Q: What surface of the target does this minibinder cover?

A: The target is a DUF523 domain-containing protein, possibly just one domain of it, and the modelled site spans a strand and the loops and helices around it. All structures and binding outcomes here are computed predictions, not measurements.

Q: Here is the target: MNILVSACLLGVCCRYDGQSKPNHNILNLIKTHNLIPICPEQLGGLETPRLPAEMQNDKVIRKDGKDVTFEYNKGATEALKIAKLFDCKIAILKEKSPSCGYKEVYDGSFSKKLIPKQGVTALLLEKNGIKVIGENSLEFLK

And here is the 74-residue starting binder: MSLEEIVEKFFGDPKKGKKEILELAKKKGKKKSRIKDIKDYLDFLIYIKEELSPKQYKKFARRILYAILILLKN

This is the structural model for those sequences.
Amino acid sequence: MNILVSACLLGVCCRYDGQSKPNHNILNLIKTHNLIPICPEQLGGLETPRLPAEMQNDKVIRKDGKDVTFEYNKGATEALKIAKLFDCKIAILKEKSPSCGYKEVYDGSFSKKLIPKQGVTALLLEKNGIKVIGENSLEFLK
Amino acid sequence: MSLEEIVEKFFGDPKKGKKEILELAKKKGKKKSRIKDIKDYLDFLIYIKEELSPKQYKKFARRILYAILILLKN
């Protein structure tokens, strides 16, 4: 089974702050599953490191006010193309990310307030029949 | 550059392949930050090799190298 995975969860330093968030349970899946690593923000052309961004209504806005919606949408489209190329039915994406969050994202106030909403990539993948889960919900791989 | 060309360059000699891929990124006019992104993926591949069997590594590495190809295009 081919699984799309946020690359930072495997240890790739592709997060906005230039760090990674490796998860040992996900790394162990390399031994038993075909993992397809992606970072939609990089695929959309965004730099590493970069200023944090949050969703504001239908847009993605950087902390300095720059509109990066186009890059987020491009990255989501590229991630979907990769998922289709490798026939991924499931994606394990980084939680709370404005791109990858599967159940909640920050509300655009840059005040660490979460709302129930999907990130740009998570929403696109689910609309295309790909189940999206987070790093803390691996029990749903079954 | 095709996925198979990147694979051949990297698996033939990882240190030389890394250098050639990074030089290609520079030739394509990629920003310093994008070149660093590609370097971080290549360094991760070199690091994780000891944690996987040769078969597991070959399959996983192709997927990382494909991500690098996309970064080279974008």

Call the best design so far the template. What happens with binder edits S33->N in helix 3 and I64->R in helix 4?

A: Predicted affinity falls. Neither this design nor the template has a reliable placement on the target, so contacts cannot explain why. Both edits are dropped.

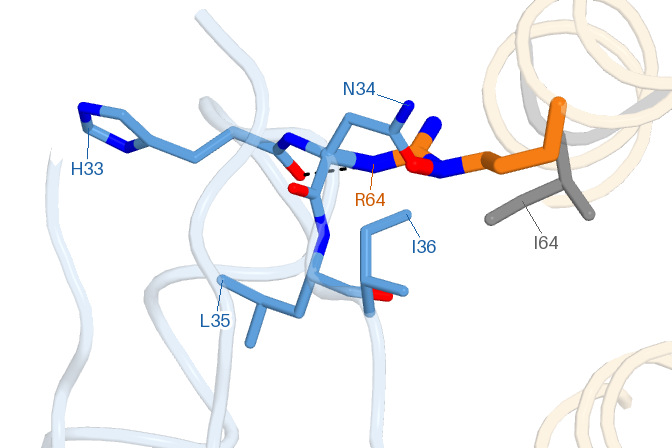
I64->R near target H33, N34, L35 and I36, with the old binder laid onto the new pose, the old side chain gray, the new one orange and target residues blue. Dashes in these pictures mark polar contacts in a single prediction; some don't hold up in repeat predictions, and the text doesn't count them.

Q: What about K59->R, in helix 4?

A: Predicted affinity is about unchanged. Arginine keeps the positive charge and hydrogen-bonds to target N34, whereas the lysine had no dependable placement. That brings no clear advantage, and the template keeps K59.

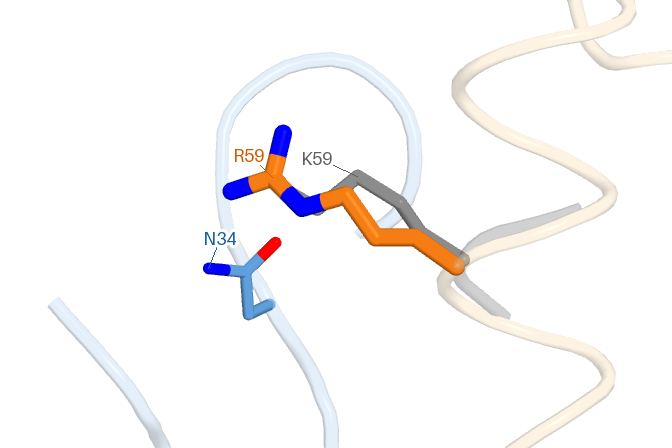
K59->R beside target N34.

Q: And F60->V with I70->Y, both in helix 4?

A: This is expected to be a weaker binder. One position loses an aromatic ring and the other gains one, but the docking is uncertain before and after. Neither edit is kept.

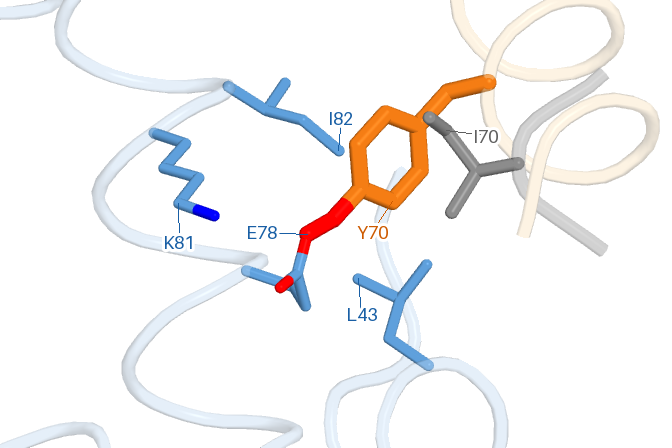
I70->Y near target L43, E78, K81 and I82.

Q: How does L71->H fare, near the end of that helix?

A: The predicted effect is negative, so L71 stays. Histidine is more polar than leucine, though there are no trustworthy contacts to link that to the result.

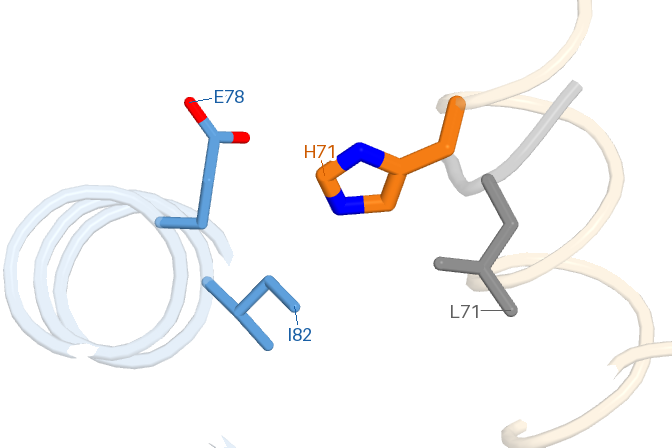
L71->H near target E78 and I82, with the old binder laid onto the new pose.

Q: What of L52->N, in the loop before helix 4, with F60->S?

A: The predicted effect is neutral, and the template stands. Two hydrophobic side chains become polar, but with neither design settling on the target, this says little about their roles in a formed interface.

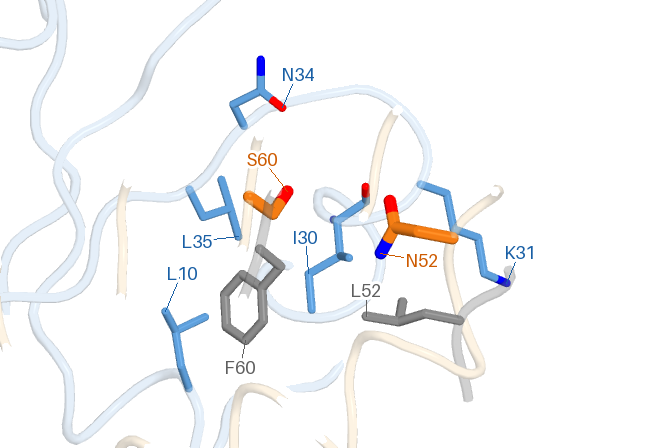
F60->S and L52->N with target L10, I30, K31, N34 and L35.

Q: And D37->Q with Y41->V, in helix 3?

A: Predicted affinity falls, and the pair is discarded. A negative charge and an aromatic ring go together, and the placement remains too uncertain to suggest a cause.

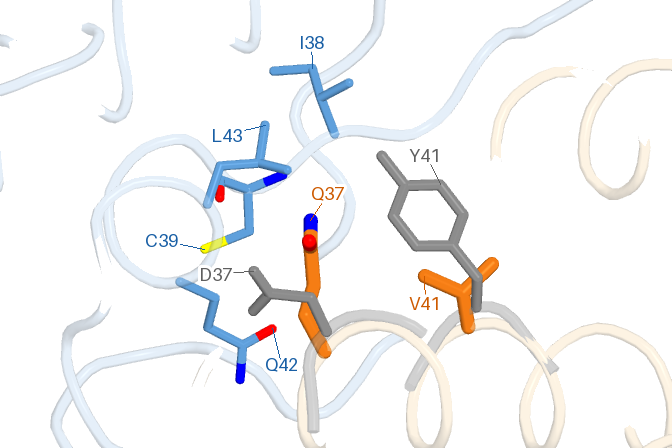
D37->Q and Y41->V near target I38, C39, Q42 and L43, with the old binder laid onto the new pose.

Q: What does R34->Y do in the same helix?

A: It is expected to give a weaker binder, so R34 remains. A flexible, charged side chain becomes a neutral aromatic one, again without reliable contacts to interpret.

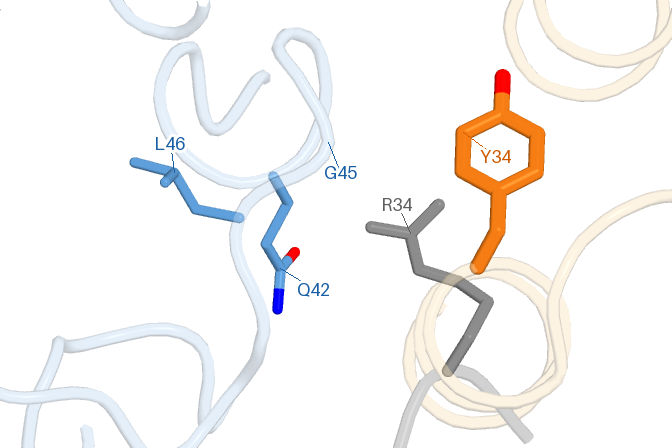
R34->Y near target Q42, G45 and L46.

Q: How about K15->E in helix 2 with I64->T in helix 4?

A: Predicted affinity rises, and this design becomes the template. The previously unsettled binder now has a defined position, with T64 against P37 on the target's strand and E15 making no lasting contact. The smaller threonine may fit better beside the proline, but the charge reversal could also matter, so neither edit gets sole credit.

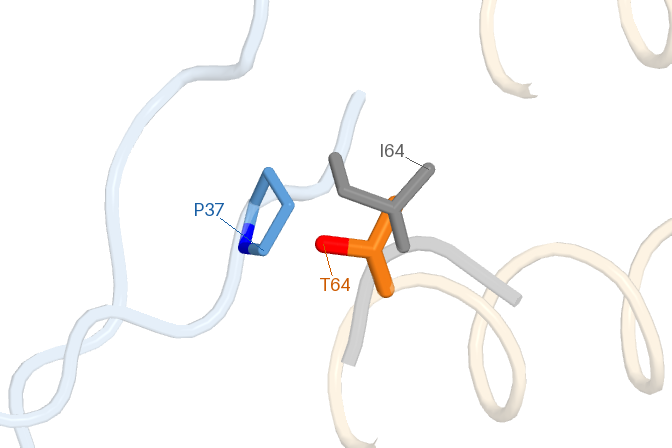
I64->T beside target P37.

Q: On that template, what do S33->D and I70->A do?

A: Predicted affinity holds about level. Binder residue 33 rests against target E47 either way. I70 sits against target L43 and I82, which alanine only grazes, and binder F60 loses its contact with target L35. These losses appear tolerated or offset, but the edits are not adopted.

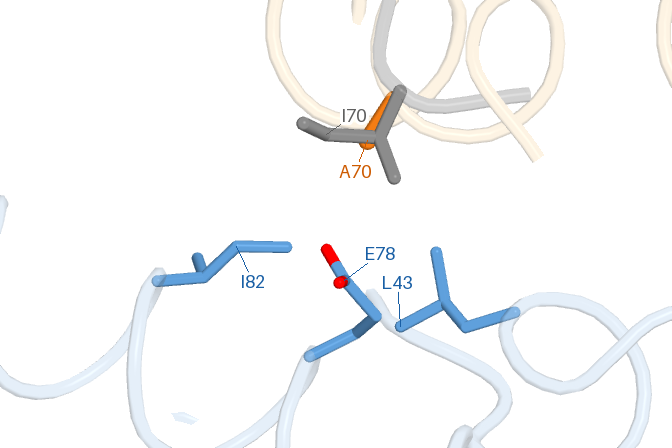
I70->A with target L43, E78 and I82.

Q: And R34->L with L71->A?

A: Predicted affinity falls sharply. In the template, R34 hydrogen-bonds to the backbone of target Q42, and L71 lies against target L43. A leucine side chain cannot make that bond, alanine has little reach, and the binder no longer docks convincingly. Either loss could be responsible, and both original residues stay.

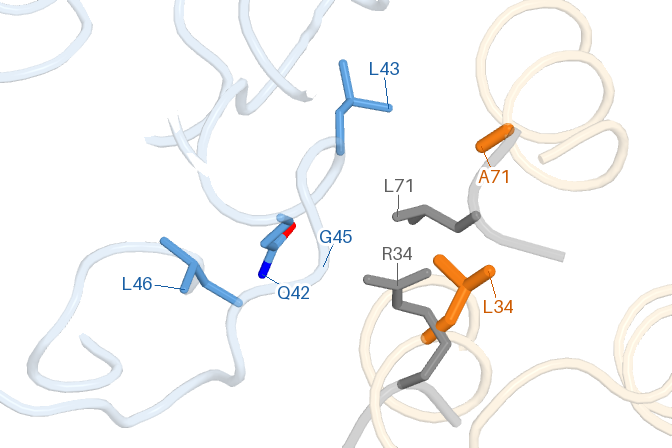
L71->A and R34->L near target Q42, L43, G45 and L46.

Q: What about E51->D, in helix 3?

A: There is essentially no predicted effect. Both acidic side chains merely brush target K31, which suggests that their length matters little here. E51 is retained.

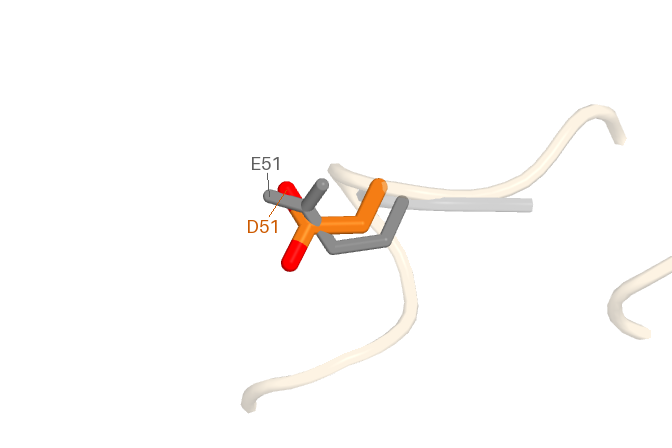
E51->D, with no target residue close enough to be drawn.

Q: And F44->S, also in helix 3?

A: This is expected to be a much weaker binder. F44 covers target L10, G11 and V12, and with serine the binder loses its defined position. The broad ring probably anchors it on this nonpolar patch, which a small hydroxyl side chain cannot cover. The template keeps F44.

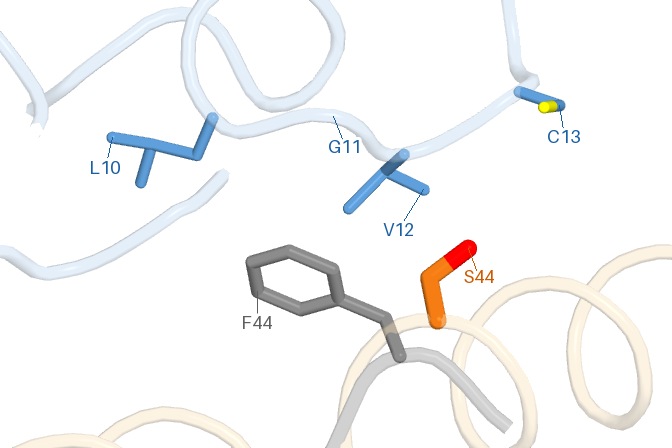
F44->S with target L10, G11, V12 and C13.

Q: What happens with R63->N, in helix 4?

A: The predicted effect is positive, and the edit joins the template. Arginine leans on target N34, I36 and F86. Asparagine keeps the I36 contact and hydrogen-bonds to N34 and the backbone of target L35. Its short amide seems well matched to the strand, enough to outweigh losing the F86 contact and that between binder I70 and target I82.

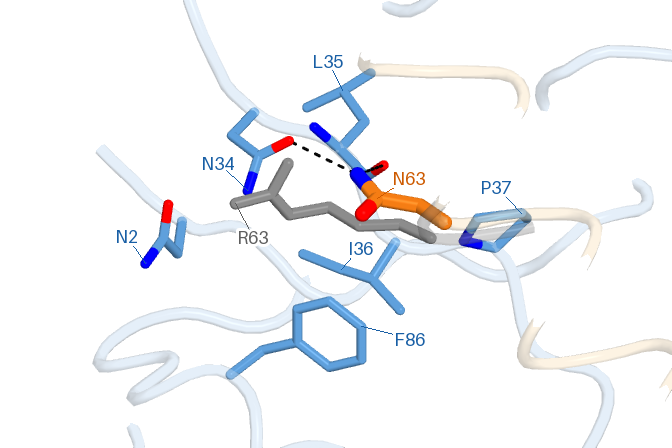
R63->N with target N34, L35, I36, P37 and F86.

Q: And Y66->F, a turn further along?

A: Predicted affinity rises, so F66 is carried forward. Both rings nestle against I82, L85 and F86 on a target helix, so the contacts alone do not explain the gain. Plausibly, this hydrophobic patch prefers a ring without a polar hydroxyl.

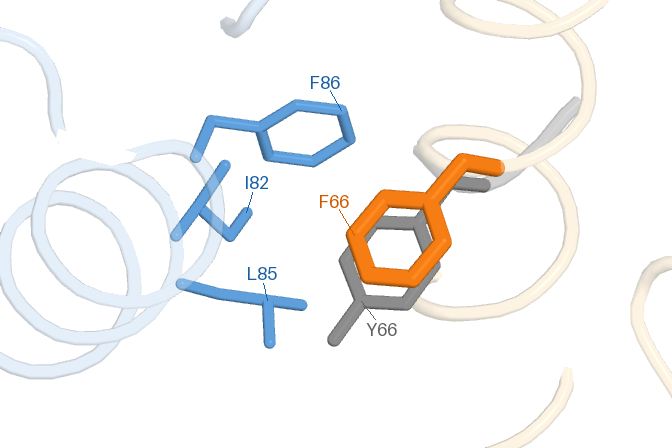
Y66->F against target I82, L85 and F86.

Q: How do K36->Q and I48->A fare, in helix 3?

A: The predicted effect is strongly negative, and both are rejected. Binder residue 36 has no persistent target contact in either form, while trimming I48 removes only a glancing touch with target L27. Elsewhere, binder F60 loses target L35 and binder I70 gains target I82. These shifts hardly account for so large a drop. I48 might support the binder's own fold, but the edits are not separated.

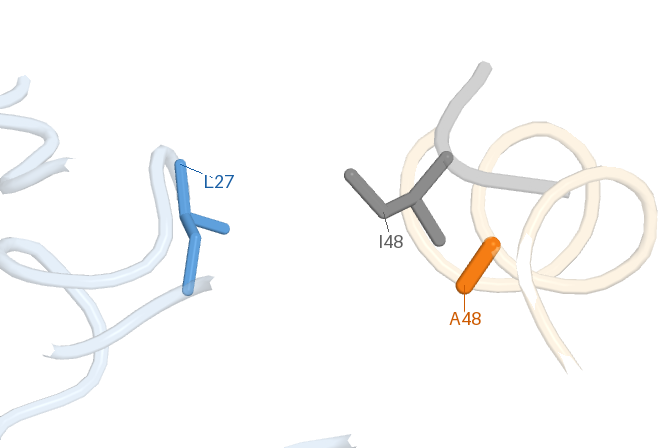
I48->A near target L27.

Q: What about K59->R again, now with A67->F in the same helix?

A: This is expected to be a much stronger binder, and it becomes the template. Where A67 only skims target P37, F67 reaches target I38, C39 and L43, probably filling nonpolar space. R59 retains lysine's contact with target N34 and adds hydrogen bonds to the backbone of target I30 and H33. Binder Q56 also gains a hydrogen bond to the backbone of target K31, and binder I70 trades target L43 for I82. K59->R alone was neutral, but on a different template, so the gain belongs to the pair.

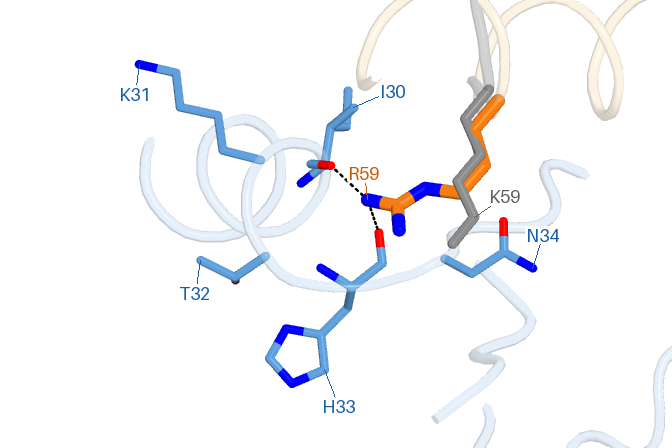
K59->R with target I30, K31, T32, H33 and N34.

Q: Which design is best overall?

A: The one carrying K15->E, K59->R, R63->N, I64->T, Y66->F and A67->F. Its interface is confidently modelled, and its predicted affinity is far above the start's.

Its sequence is: MSLEEIVEKFFGDPEKGKKEILELAKKKGKKKSRIKDIKDYLDFLIYIKEELSPKQYKRFARNTLFFILILLKN

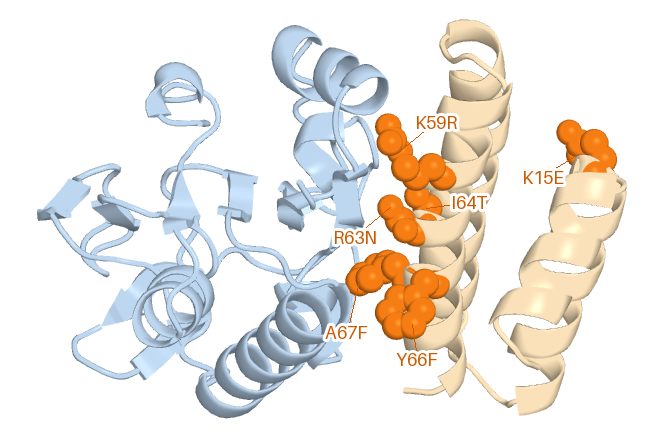
The whole complex, with the target pale blue, the binder pale orange and side chains that differ from the start as orange spheres.

Q: So what does this target want from a binder?

A: The predictions favor aromatic rings on its nonpolar patches: binder F44 over target L10 to V12, F66 against target I82, L85 and F86, and probably F67 by target I38, C39 and L43. Along the target's strand, they favor a short hydrogen-bonding amide at binder position 63. Paired edits also support a compact T64, a hydrophobic L71, and arginines at 34 and 59 that reach the target's backbone.

Binder D37 and Y41 hydrogen-bond to target Q42, and binder L52 and F60 add hydrophobic contact around target I30, though their individual contributions are unknown. Binder positions 33, 51 and 70 seem more forgiving.

The predictions argue against a small polar residue at 44, a hydroxyl on the ring at 66 and a long arginine at 63. They also disfavor removing R34 and L71 together, or K36 and I48 together, even though the latter pair scarcely meets the target.